# A nanobody against a STAS-like domain from Paenibacillus

The surface this nanobody covered was part helix and part strand, with charged side chains flanking a hydrophobic patch. It belonged to a STAS-like domain-containing protein from Paenibacillus. Nothing here was made or tested at the bench: the structures and the effects on binding are all predictions.

Target sequence: MEIKIQNIVGDNCITREDGQKVYELIFPLLQRKDVVTLDFNNIGVFTSPFLNSAIGPLFKDFSREELREQLLFVNINSVGKSLMKIVIENSSRYYSDEKFRKVHDDILSENEDDGEEN

Starting nanobody: DVQLVESGGGVVQPGGSLRLSCVASGYTSSIYRVGWYRQAPGKEREKVAHILDSGSTYYADSAKGRFTISRDESKNTVYLQMNSLRPEDTAAYYCRALTEWGFDEYWGQGTLVTVSS

Modelled complex:
């Protein structure tokens, strides 16, 4: 499935709102196990708010490995690549830690303090 | 940079077999995904198959059960074994390499496959 980003947001990837449009479009495709290719041809400007809202929340519901196999970013300029790498790394870490905290909190077990010599 | 060179195309009768090769050179350690695409005259280019650095494979419905993609890392080569070939498989076949997340994309020049009696 190829999606031309210019057709959704115009010439620039700037606003959080436009990023959310992209997120909402691709989420159901990823749920169906489709390979989704985002084509950034003719996009001149990228921002962190756009990329964080478009891509970041995907890591809540999909593992890094699932996204790595299903999601491609093609024809993206050098600034966009750099920002996307940061968004992927930060979102992957954040939601991996969140999943761990949620599982831990649900069990509600008290153990010895980590600082005790044992 | 990565360079891709395809080979193994030719003319074959229906029901025949061909093995395509895609040899990669240059900065090949960055390659995450290698795929085969084809374009018949007057038609849009379509995916045939791909293989990931993990060894996981994908096949289009038109290729399932007839084509096999494989990799020899020691030769930086990806193969497409095509069996039970049909006239509708006639196309130019292209190798495509992508780095992780598709950030960089490389194409070969293509190799022609003709299936006719």
């Amino acid at each position: 499935m190829e999606i031309k980003i210019q057709n959704i947001v115009g010439d620039n990837c700037i606003t959080r709102e436009d990023g959310q449009k992209v997120y909402e479009l691709i989420f159901p495709l990823l749920q169906r196990k489709d390979v989704v290719t985002l084509d950034f041809n003719n996009i001149g400007v990228f921002t962190s708010p756009f990329l964080n809202s478009a891509i970041g929340p995907l890591f809540k519901d999909f593992s890094r490995e699932e996204l790595r196999e299903q999601l491609l970013f093609v024809n993206i300029n050098s600034v966009g690549k750099s920002l996307m790498k940061i968004v992927i790394e930060n979102s992957s870490r954040y939601y991996s830690d969140e999943k761990f905290r949620k599982v831990h909190d649900d069990i509600l077990s008290e153990n010895e303090d980590d600082g005790e010599e044992n | 940079d990565v360079q891709l060179v395809e080979s193994g195309g030719g003319v074959v009768q229906p029901g025949g077999s061909l093995r395509l090769s895609c040899v990669a050179s240059g900065y090949t350690s960055s390659i995450y995904r290698v795929g085969w695409y084809r374009q018949a005259p007057g038609k849009e280019r379509e995916k045939v198959a791909h293989i990931l650095d993990s060894g996981s494979t994908y096949y289009a419905d038109s290729a399932k059960g007839r084509f096999t993609i494989s990799r020899d890392e020691s030769k930086n080569t990806v193969y497409l074994q095509m069996n039970s070939l049909r006239p509708e498989d006639t196309a130019a076949y292209y190798c495509r390499a992508l780095t992780e997340w598709g950030f960089d994309e490389y194409w070969g020049q293509g190799t022609l496959v003709t299936v006719s009696s």

Numbering runs sequentially along each chain, without an antibody scheme. At the outset, the binder's CDR1 and CDR2 met target Arg68, Glu69 and Leu72. In CDR3, Trp101 and Phe103 lay around target Phe73, while Glu100 and Asp104 paired with target Arg68 and Lys81. Every mutation was made in the binder, on the best design so far, which we call the template.

## 1. Positions 32 and 103

Changing tyrosine 32 to leucine and phenylalanine 103 to arginine was predicted to be very harmful. Tyr32 had rested against target Arg68, and Phe103 against target Phe73, Ile76, Lys81, Met84 and Lys85. The variant had no reliable pose. A positive charge may have been unwelcome between two lysines.

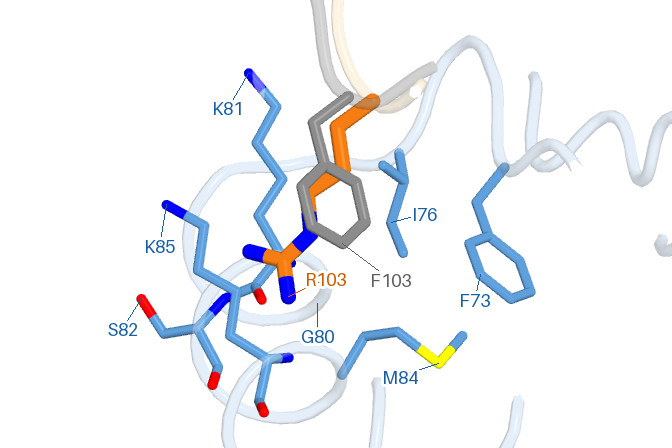
Phenylalanine 103 to arginine, overlaid on the template's pose near target Phe73, Lys81 and Lys85, with the old side chain gray, the new one orange and target residues blue. In every panel, a dashed line is a polar contact in that particular model; a bond that most other predictions lack is treated as absent in the text.

## 2. Positions 98 and 100

Leucine 98 to phenylalanine, with glutamate 100 to aspartate, was predicted to be helpful. Where the leucine had reached only target Leu72, the ring also covered Val74, and the shorter acid kept its salt bridge to target Arg68. Binder His50 and Trp101 gained contacts with target Val35 and Leu71, respectively. Broader hydrophobic cover was a plausible reason, and both mutations entered the template.

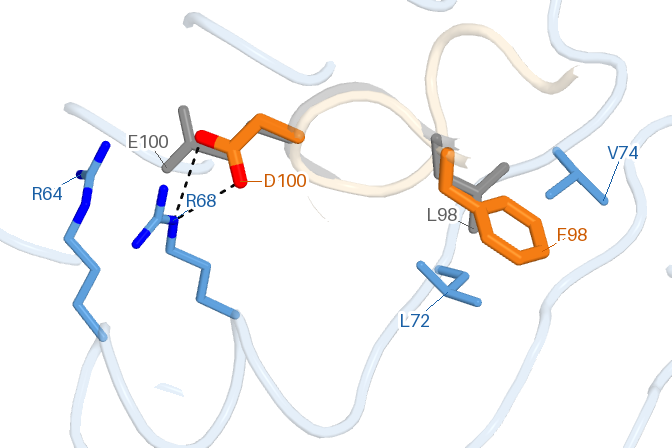
Leucine 98 to phenylalanine and glutamate 100 to aspartate, with target Arg68, Leu72 and Val74.

## 3. Positions 32 and 33

The prediction for tyrosine 32 to tryptophan plus arginine 33 to lysine was very harmful. Trp32 only grazed target Arg68. Arg33 had hydrogen-bonded to the backbone of target Arg68 and Glu69 and leaned on Leu72, but lysine held no lasting contact. Charge alone apparently could not replace arginine's flat, hydrogen-bonding tip, although the tryptophan may also have contributed.

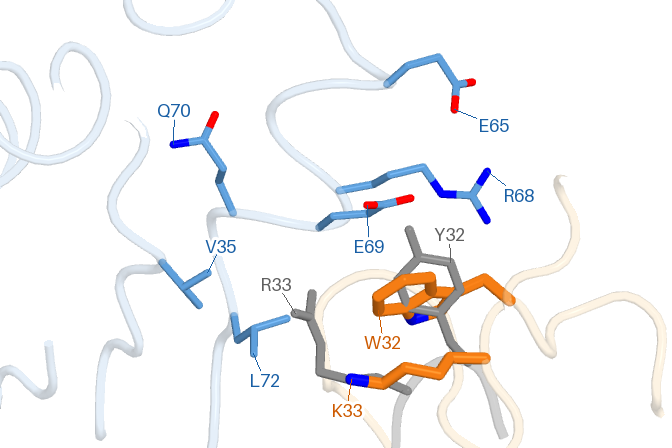
Tyrosine 32 to tryptophan and arginine 33 to lysine, near target Arg68, Glu69 and Leu72.

## 4. Positions 32 and 33

Tyrosine 32 to glutamine and arginine 33 to glutamate were together predicted to be very harmful. Gln32 found the backbone of target Arg68 and touched Leu72, but Glu33 could not donate the arginine's hydrogen bonds. Binder Leu52 also left target Glu69. A new salt bridge between binder Asp100 and target Lys85 evidently did not compensate.

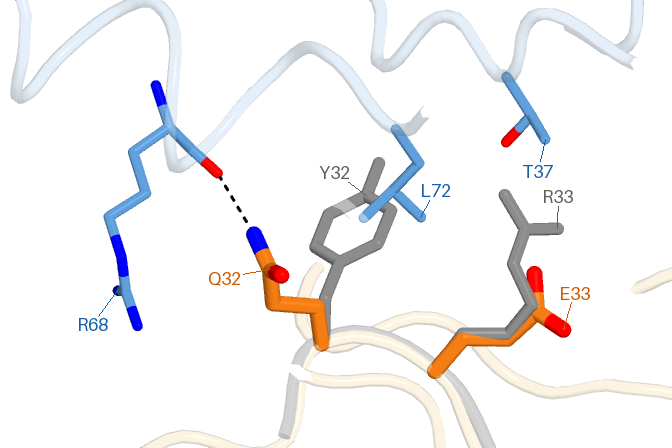
Tyrosine 32 to glutamine and arginine 33 to glutamate, with the template overlaid on the variant's pose, near target Thr37, Arg68 and Leu72.

## 5. Positions 58 and 96

Next came tyrosine 58 to tryptophan and arginine 96 to lysine, a pair predicted to be very harmful. In CDR2, Trp58 still met target Val35. At the base of CDR3, Lys96 lost the arginine's salt bridge to target Glu2. That loss or the larger ring could have been responsible.

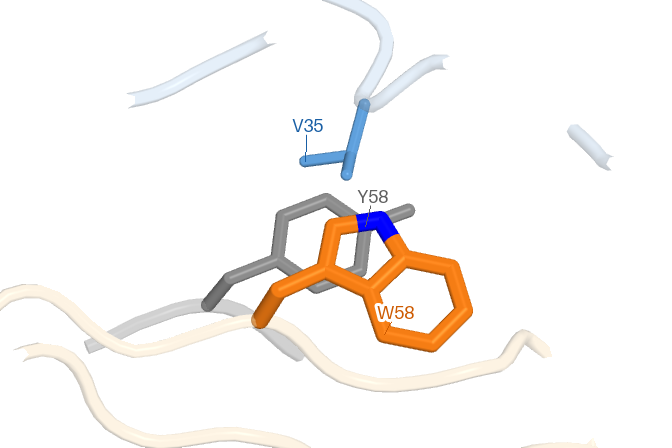
Tyrosine 58 to tryptophan, beside target Val35.

## 6. Positions 32 and 98

A variant with tyrosine 32 to glycine and phenylalanine 98 to leucine was predicted to be harmful. Glycine left no side chain to lie along target Arg68, and Leu98 gave up target Val74 and only brushed Leu72. Binder contacts with target Val35 and Leu71 vanished too, suggesting a looser fit without the two rings.

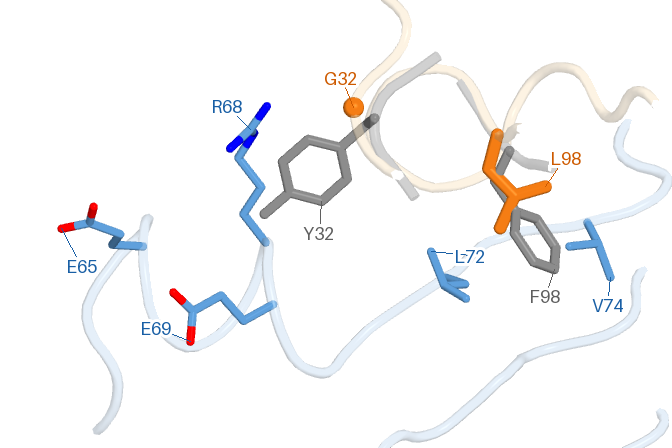
Tyrosine 32 to glycine and phenylalanine 98 to leucine, with target Arg68, Leu72 and Val74.

## 7. Positions 52 and 103

Mutating leucine 52 to tyrosine and phenylalanine 103 to glutamine was predicted to be very harmful. Leu52 had sat against target Glu69, and Phe103 against target Phe73 and Met84. No dependable pose emerged. A polar amide was probably a poor match for that hydrophobic patch, though the bulkier Tyr52 could have shared the cost.

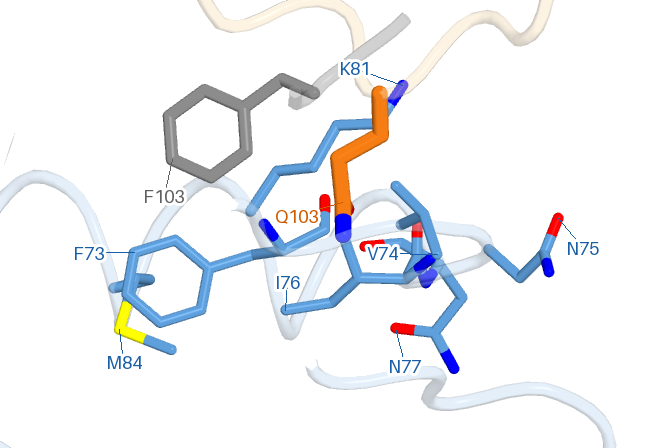
Phenylalanine 103 to glutamine, overlaid on the template's pose near target Phe73, Lys81 and Met84.

## 8. Positions 58 and 98

Tyrosine 58 to asparagine, combined with phenylalanine 98 to leucine, was predicted to be harmful. Asn58 scarcely reached target Val35, and Leu98 kept target Leu72 but not Val74. As in variant 6, which also carried Leu98, binder Trp101 lost target Leu71, hinting that the ring at 98 helped seat CDR3.

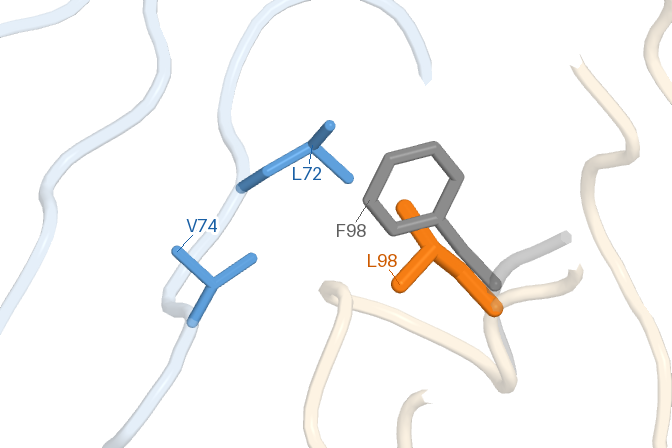
Phenylalanine 98 to leucine, beside target Leu72 and Val74.

## 9. Position 98

On its own, phenylalanine 98 to tyrosine was predicted to be harmful. Both rings covered target Leu72 and Val74, so the contacts did not explain the difference. One possibility is that the added hydroxyl was costly to bury without a partner.

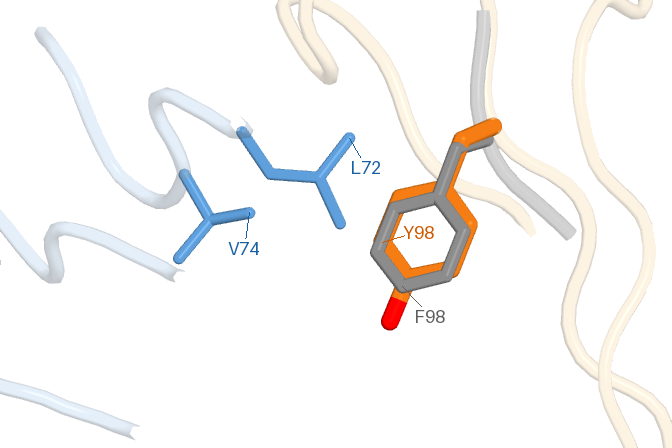
Phenylalanine 98 to tyrosine, beside target Leu72 and Val74.

## 10. Positions 32 and 102

For tyrosine 32 to phenylalanine with glycine 102 to threonine, the predicted effect was very harmful. The variant could not be placed with confidence. Phe32 kept the ring that had met target Arg68, whereas Thr102 added bulk where glycine had skimmed target Leu72, Phe73 and Val74. Crowding or a strained loop seemed the likelier cause.

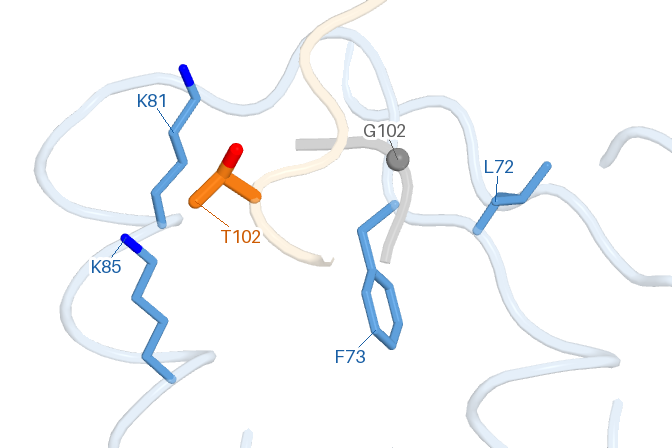
Glycine 102 to threonine, overlaid on the template's pose near target Leu72, Phe73, Lys81 and Lys85.

## 11. Positions 100 and 103

Aspartate 100 to glycine and phenylalanine 103 to leucine made a variant predicted to be very harmful. It removed both the acid that paired with target Arg68 and the ring beside target Phe73 and Met84. The pose became uncertain, and the two losses could not be separated.

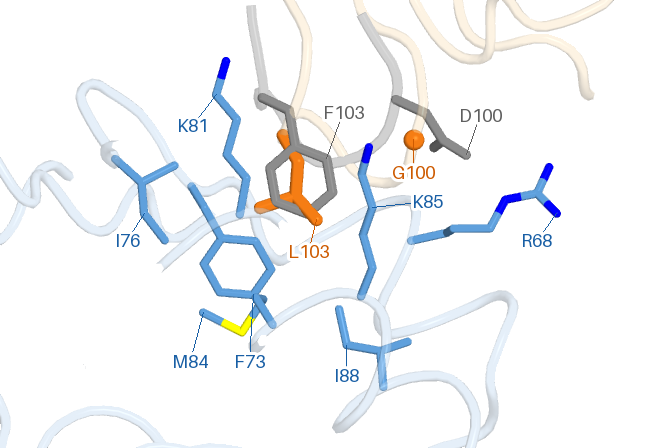
Aspartate 100 to glycine and phenylalanine 103 to leucine, with target Arg68, Phe73 and Met84.

## 12. Positions 56 and 105

Changing serine 56 to arginine and glutamate 105 to aspartate was predicted to be helpful. The serine in CDR2 had made no stable contact, but the long, positive arginine formed a salt bridge with target Glu69. Asp105, like the glutamate, only skirted target Val74 and Asn75, and binder His50 lost target Val35. The new bridge was the likelier benefit, though it was not tested alone. Both mutations were carried forward.

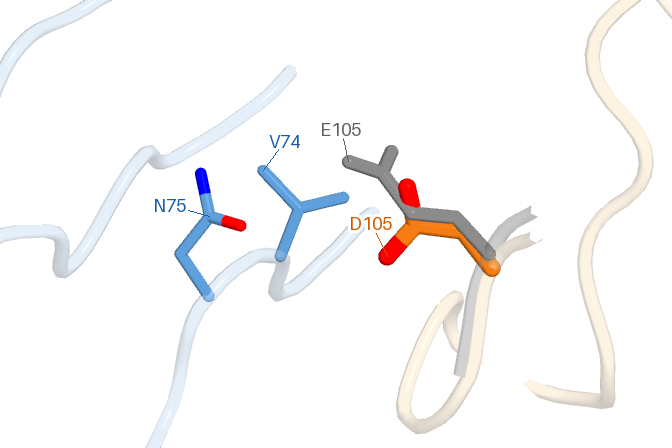
Glutamate 105 to aspartate, near target Val74 and Asn75.

## 13. Positions 32 and 96

Tyrosine 32 to glutamine, alongside arginine 96 to glutamate, was predicted to be very harmful. The ring against target Arg68 was gone, and no trustworthy pose remained. Arg96 had made only a glancing contact with target Val74 in this template, so any cost of reversing its charge may have been indirect.

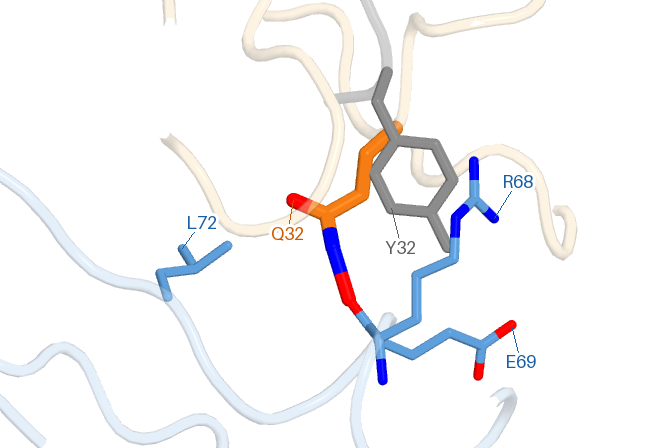
Tyrosine 32 to glutamine, near target Arg68, Glu69 and Leu72.

## 14. Positions 33 and 58

The pairing of arginine 33 to leucine with tyrosine 58 to alanine was predicted to be harmful. Leu33 lost both the hydrogen bond to the backbone of target Glu69 and the contact with Leu72, while Ala58 fell short of target Val35. Like lysine and glutamate before it, leucine did not reproduce the arginine's contacts.

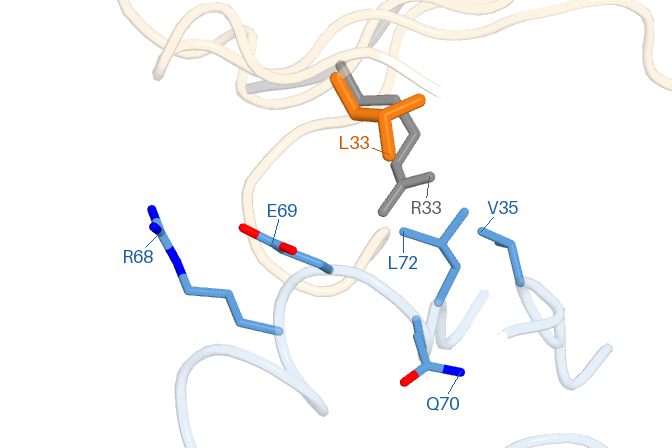
Arginine 33 to leucine, near target Arg68, Glu69 and Leu72.

## 15. Positions 50 and 102

With histidine 50 to valine and glycine 102 to leucine, the change was predicted to be very harmful. Both original residues had touched the target only lightly, His50 at Val35 and Leu72, and Gly102 along the strand, yet the variant had no convincing pose. As in variant 10, there may have been no room for a side chain at 102.

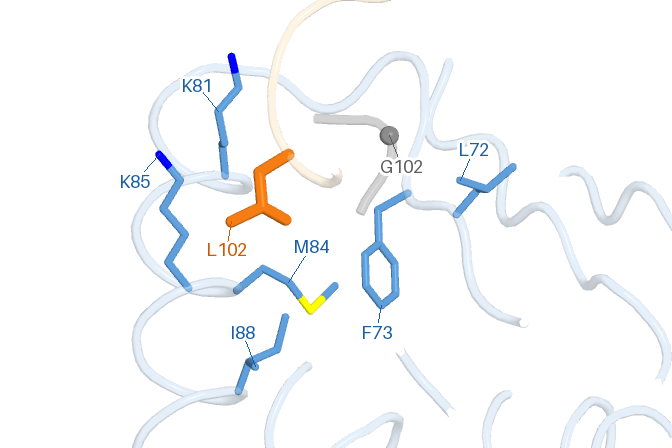
Glycine 102 to leucine, overlaid on the template's pose near target Leu72, Phe73 and Met84.

## 16. Positions 52 and 98

Leucine 52 to glutamate plus phenylalanine 98 to isoleucine was predicted to be very harmful. Neither new residue stayed in contact, and binder Arg33 and Arg56 both lost target Glu69. Glu52 may have repelled that glutamate, while the smaller Ile98 no longer covered target Leu72 and Val74.

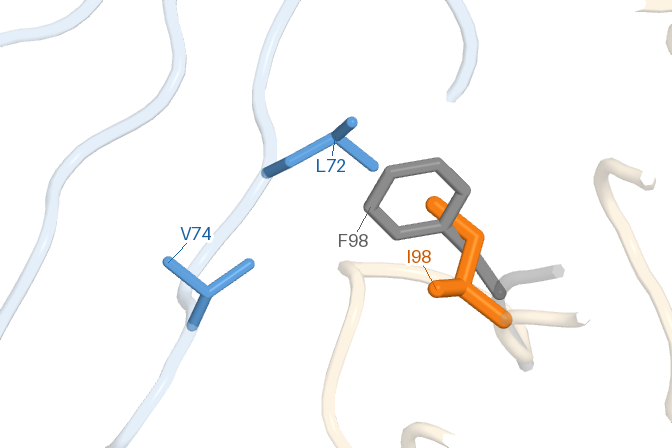
Phenylalanine 98 to isoleucine, near target Leu72 and Val74.

## 17. Positions 58 and 103

A variant carrying tyrosine 58 to glutamine and phenylalanine 103 to glutamate was predicted to be very harmful. Gln58 kept target Val35 and hydrogen-bonded to the backbone of target Glu69. Glu103 formed a salt bridge with target Lys85 but abandoned Phe73, Lys81 and Met84. The pose shifted, and binder Asp53 replaced Asp100 at target Arg68. The new polar contacts apparently could not make up for the lost packing.

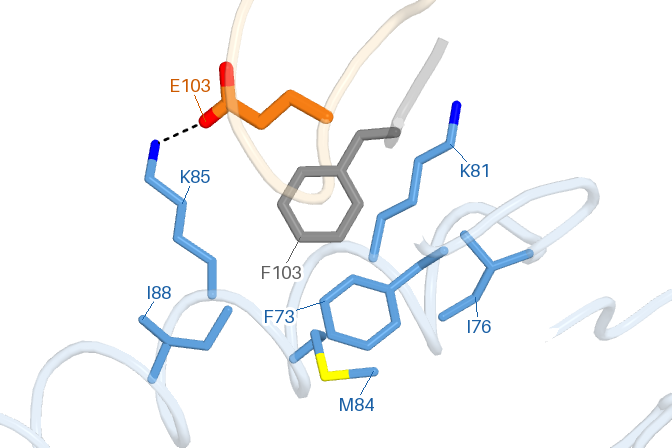
Phenylalanine 103 to glutamate, with target Phe73, Lys81, Met84 and Lys85.

## 18. Position 58

Tyrosine 58 to asparagine, this time alone, was predicted to be helpful. The smaller side chain nearly let go of target Val35, but binder His50 regained contact there, perhaps because CDR2 could settle differently. This pointed toward Leu98 as the liability in variant 8, although the template had changed since. Asn58 joined the template.

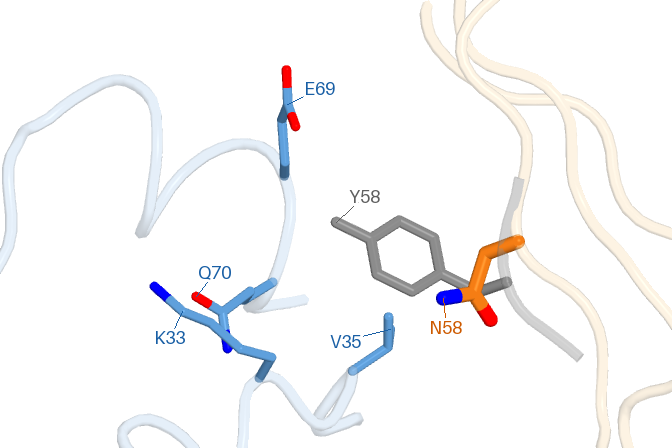
Tyrosine 58 to asparagine, near target Val35, Glu69 and Gln70.

## 19. Positions 98 and 103

Phenylalanine 98 to tryptophan, together with phenylalanine 103 to leucine, was predicted to be very harmful. Despite its size, Trp98 kept target Leu72 and lost Val74. Leu103 retained target Phe73, Lys85 and the backbone hydrogen bond to Lys81, but no longer lay against Lys81 or Met84. Shape seemed to matter as well as hydrophobicity.

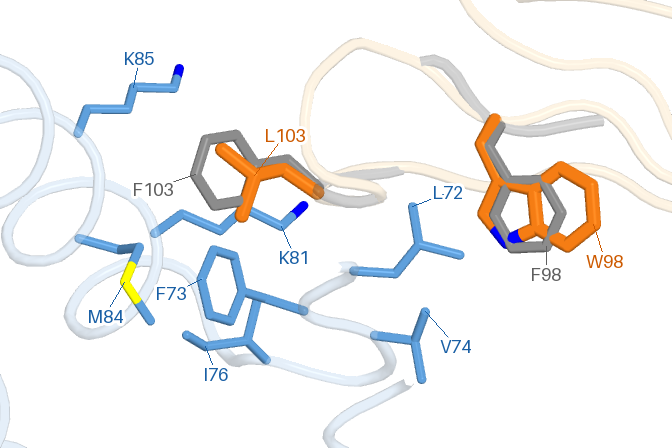
Phenylalanine 98 to tryptophan and phenylalanine 103 to leucine, with target Leu72, Phe73, Val74 and Met84.

## What this target wants from a binder

The best design was variant 18, carrying Arg56, Asn58, Phe98, Asp100 and Asp105. It was predicted to be a large improvement on the start, with a confidently modelled interface.

Final nanobody: DVQLVESGGGVVQPGGSLRLSCVASGYTSSIYRVGWYRQAPGKEREKVAHILDSGRTNYADSAKGRFTISRDESKNTVYLQMNSLRPEDTAAYYCRAFTDWGFDDYWGQGTLVTVSS

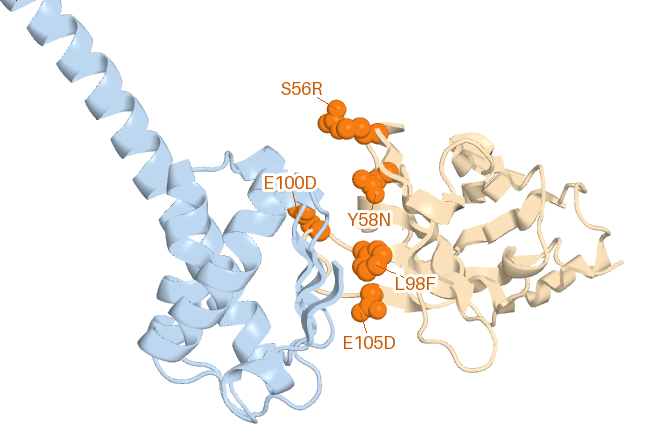
The final complex, with the target pale blue, the binder pale orange and the side chains that differ from the start as orange spheres.

The predictions favored an aromatic core in the binder's CDR3: Phe98 across target Leu72 and Val74, and Phe103 against target Phe73, Lys81, Met84 and Lys85. Between them, Trp101, which was never mutated, met target Leu67, Arg68 and Ile88 and made a backbone hydrogen bond with Phe73.

Around that core, they favored complementary charges, with binder Asp100 at target Arg68, binder Asp104 at target Lys81 and binder Arg56 at target Glu69. The binder's Tyr32 lay along target Arg68, its Arg33 bonded to the nearby backbone, and its Leu52 rested on target Glu69. At binder position 58, asparagine was preferred to tyrosine.

The predictions argued against a hydroxyl on the ring at binder position 98. They also disfavored variants with other replacements for either phenylalanine, a side chain at 102, an acid at 52, or changes to Tyr32, Arg33 or Arg96, although those mutations all came in pairs and their individual costs remain inferred.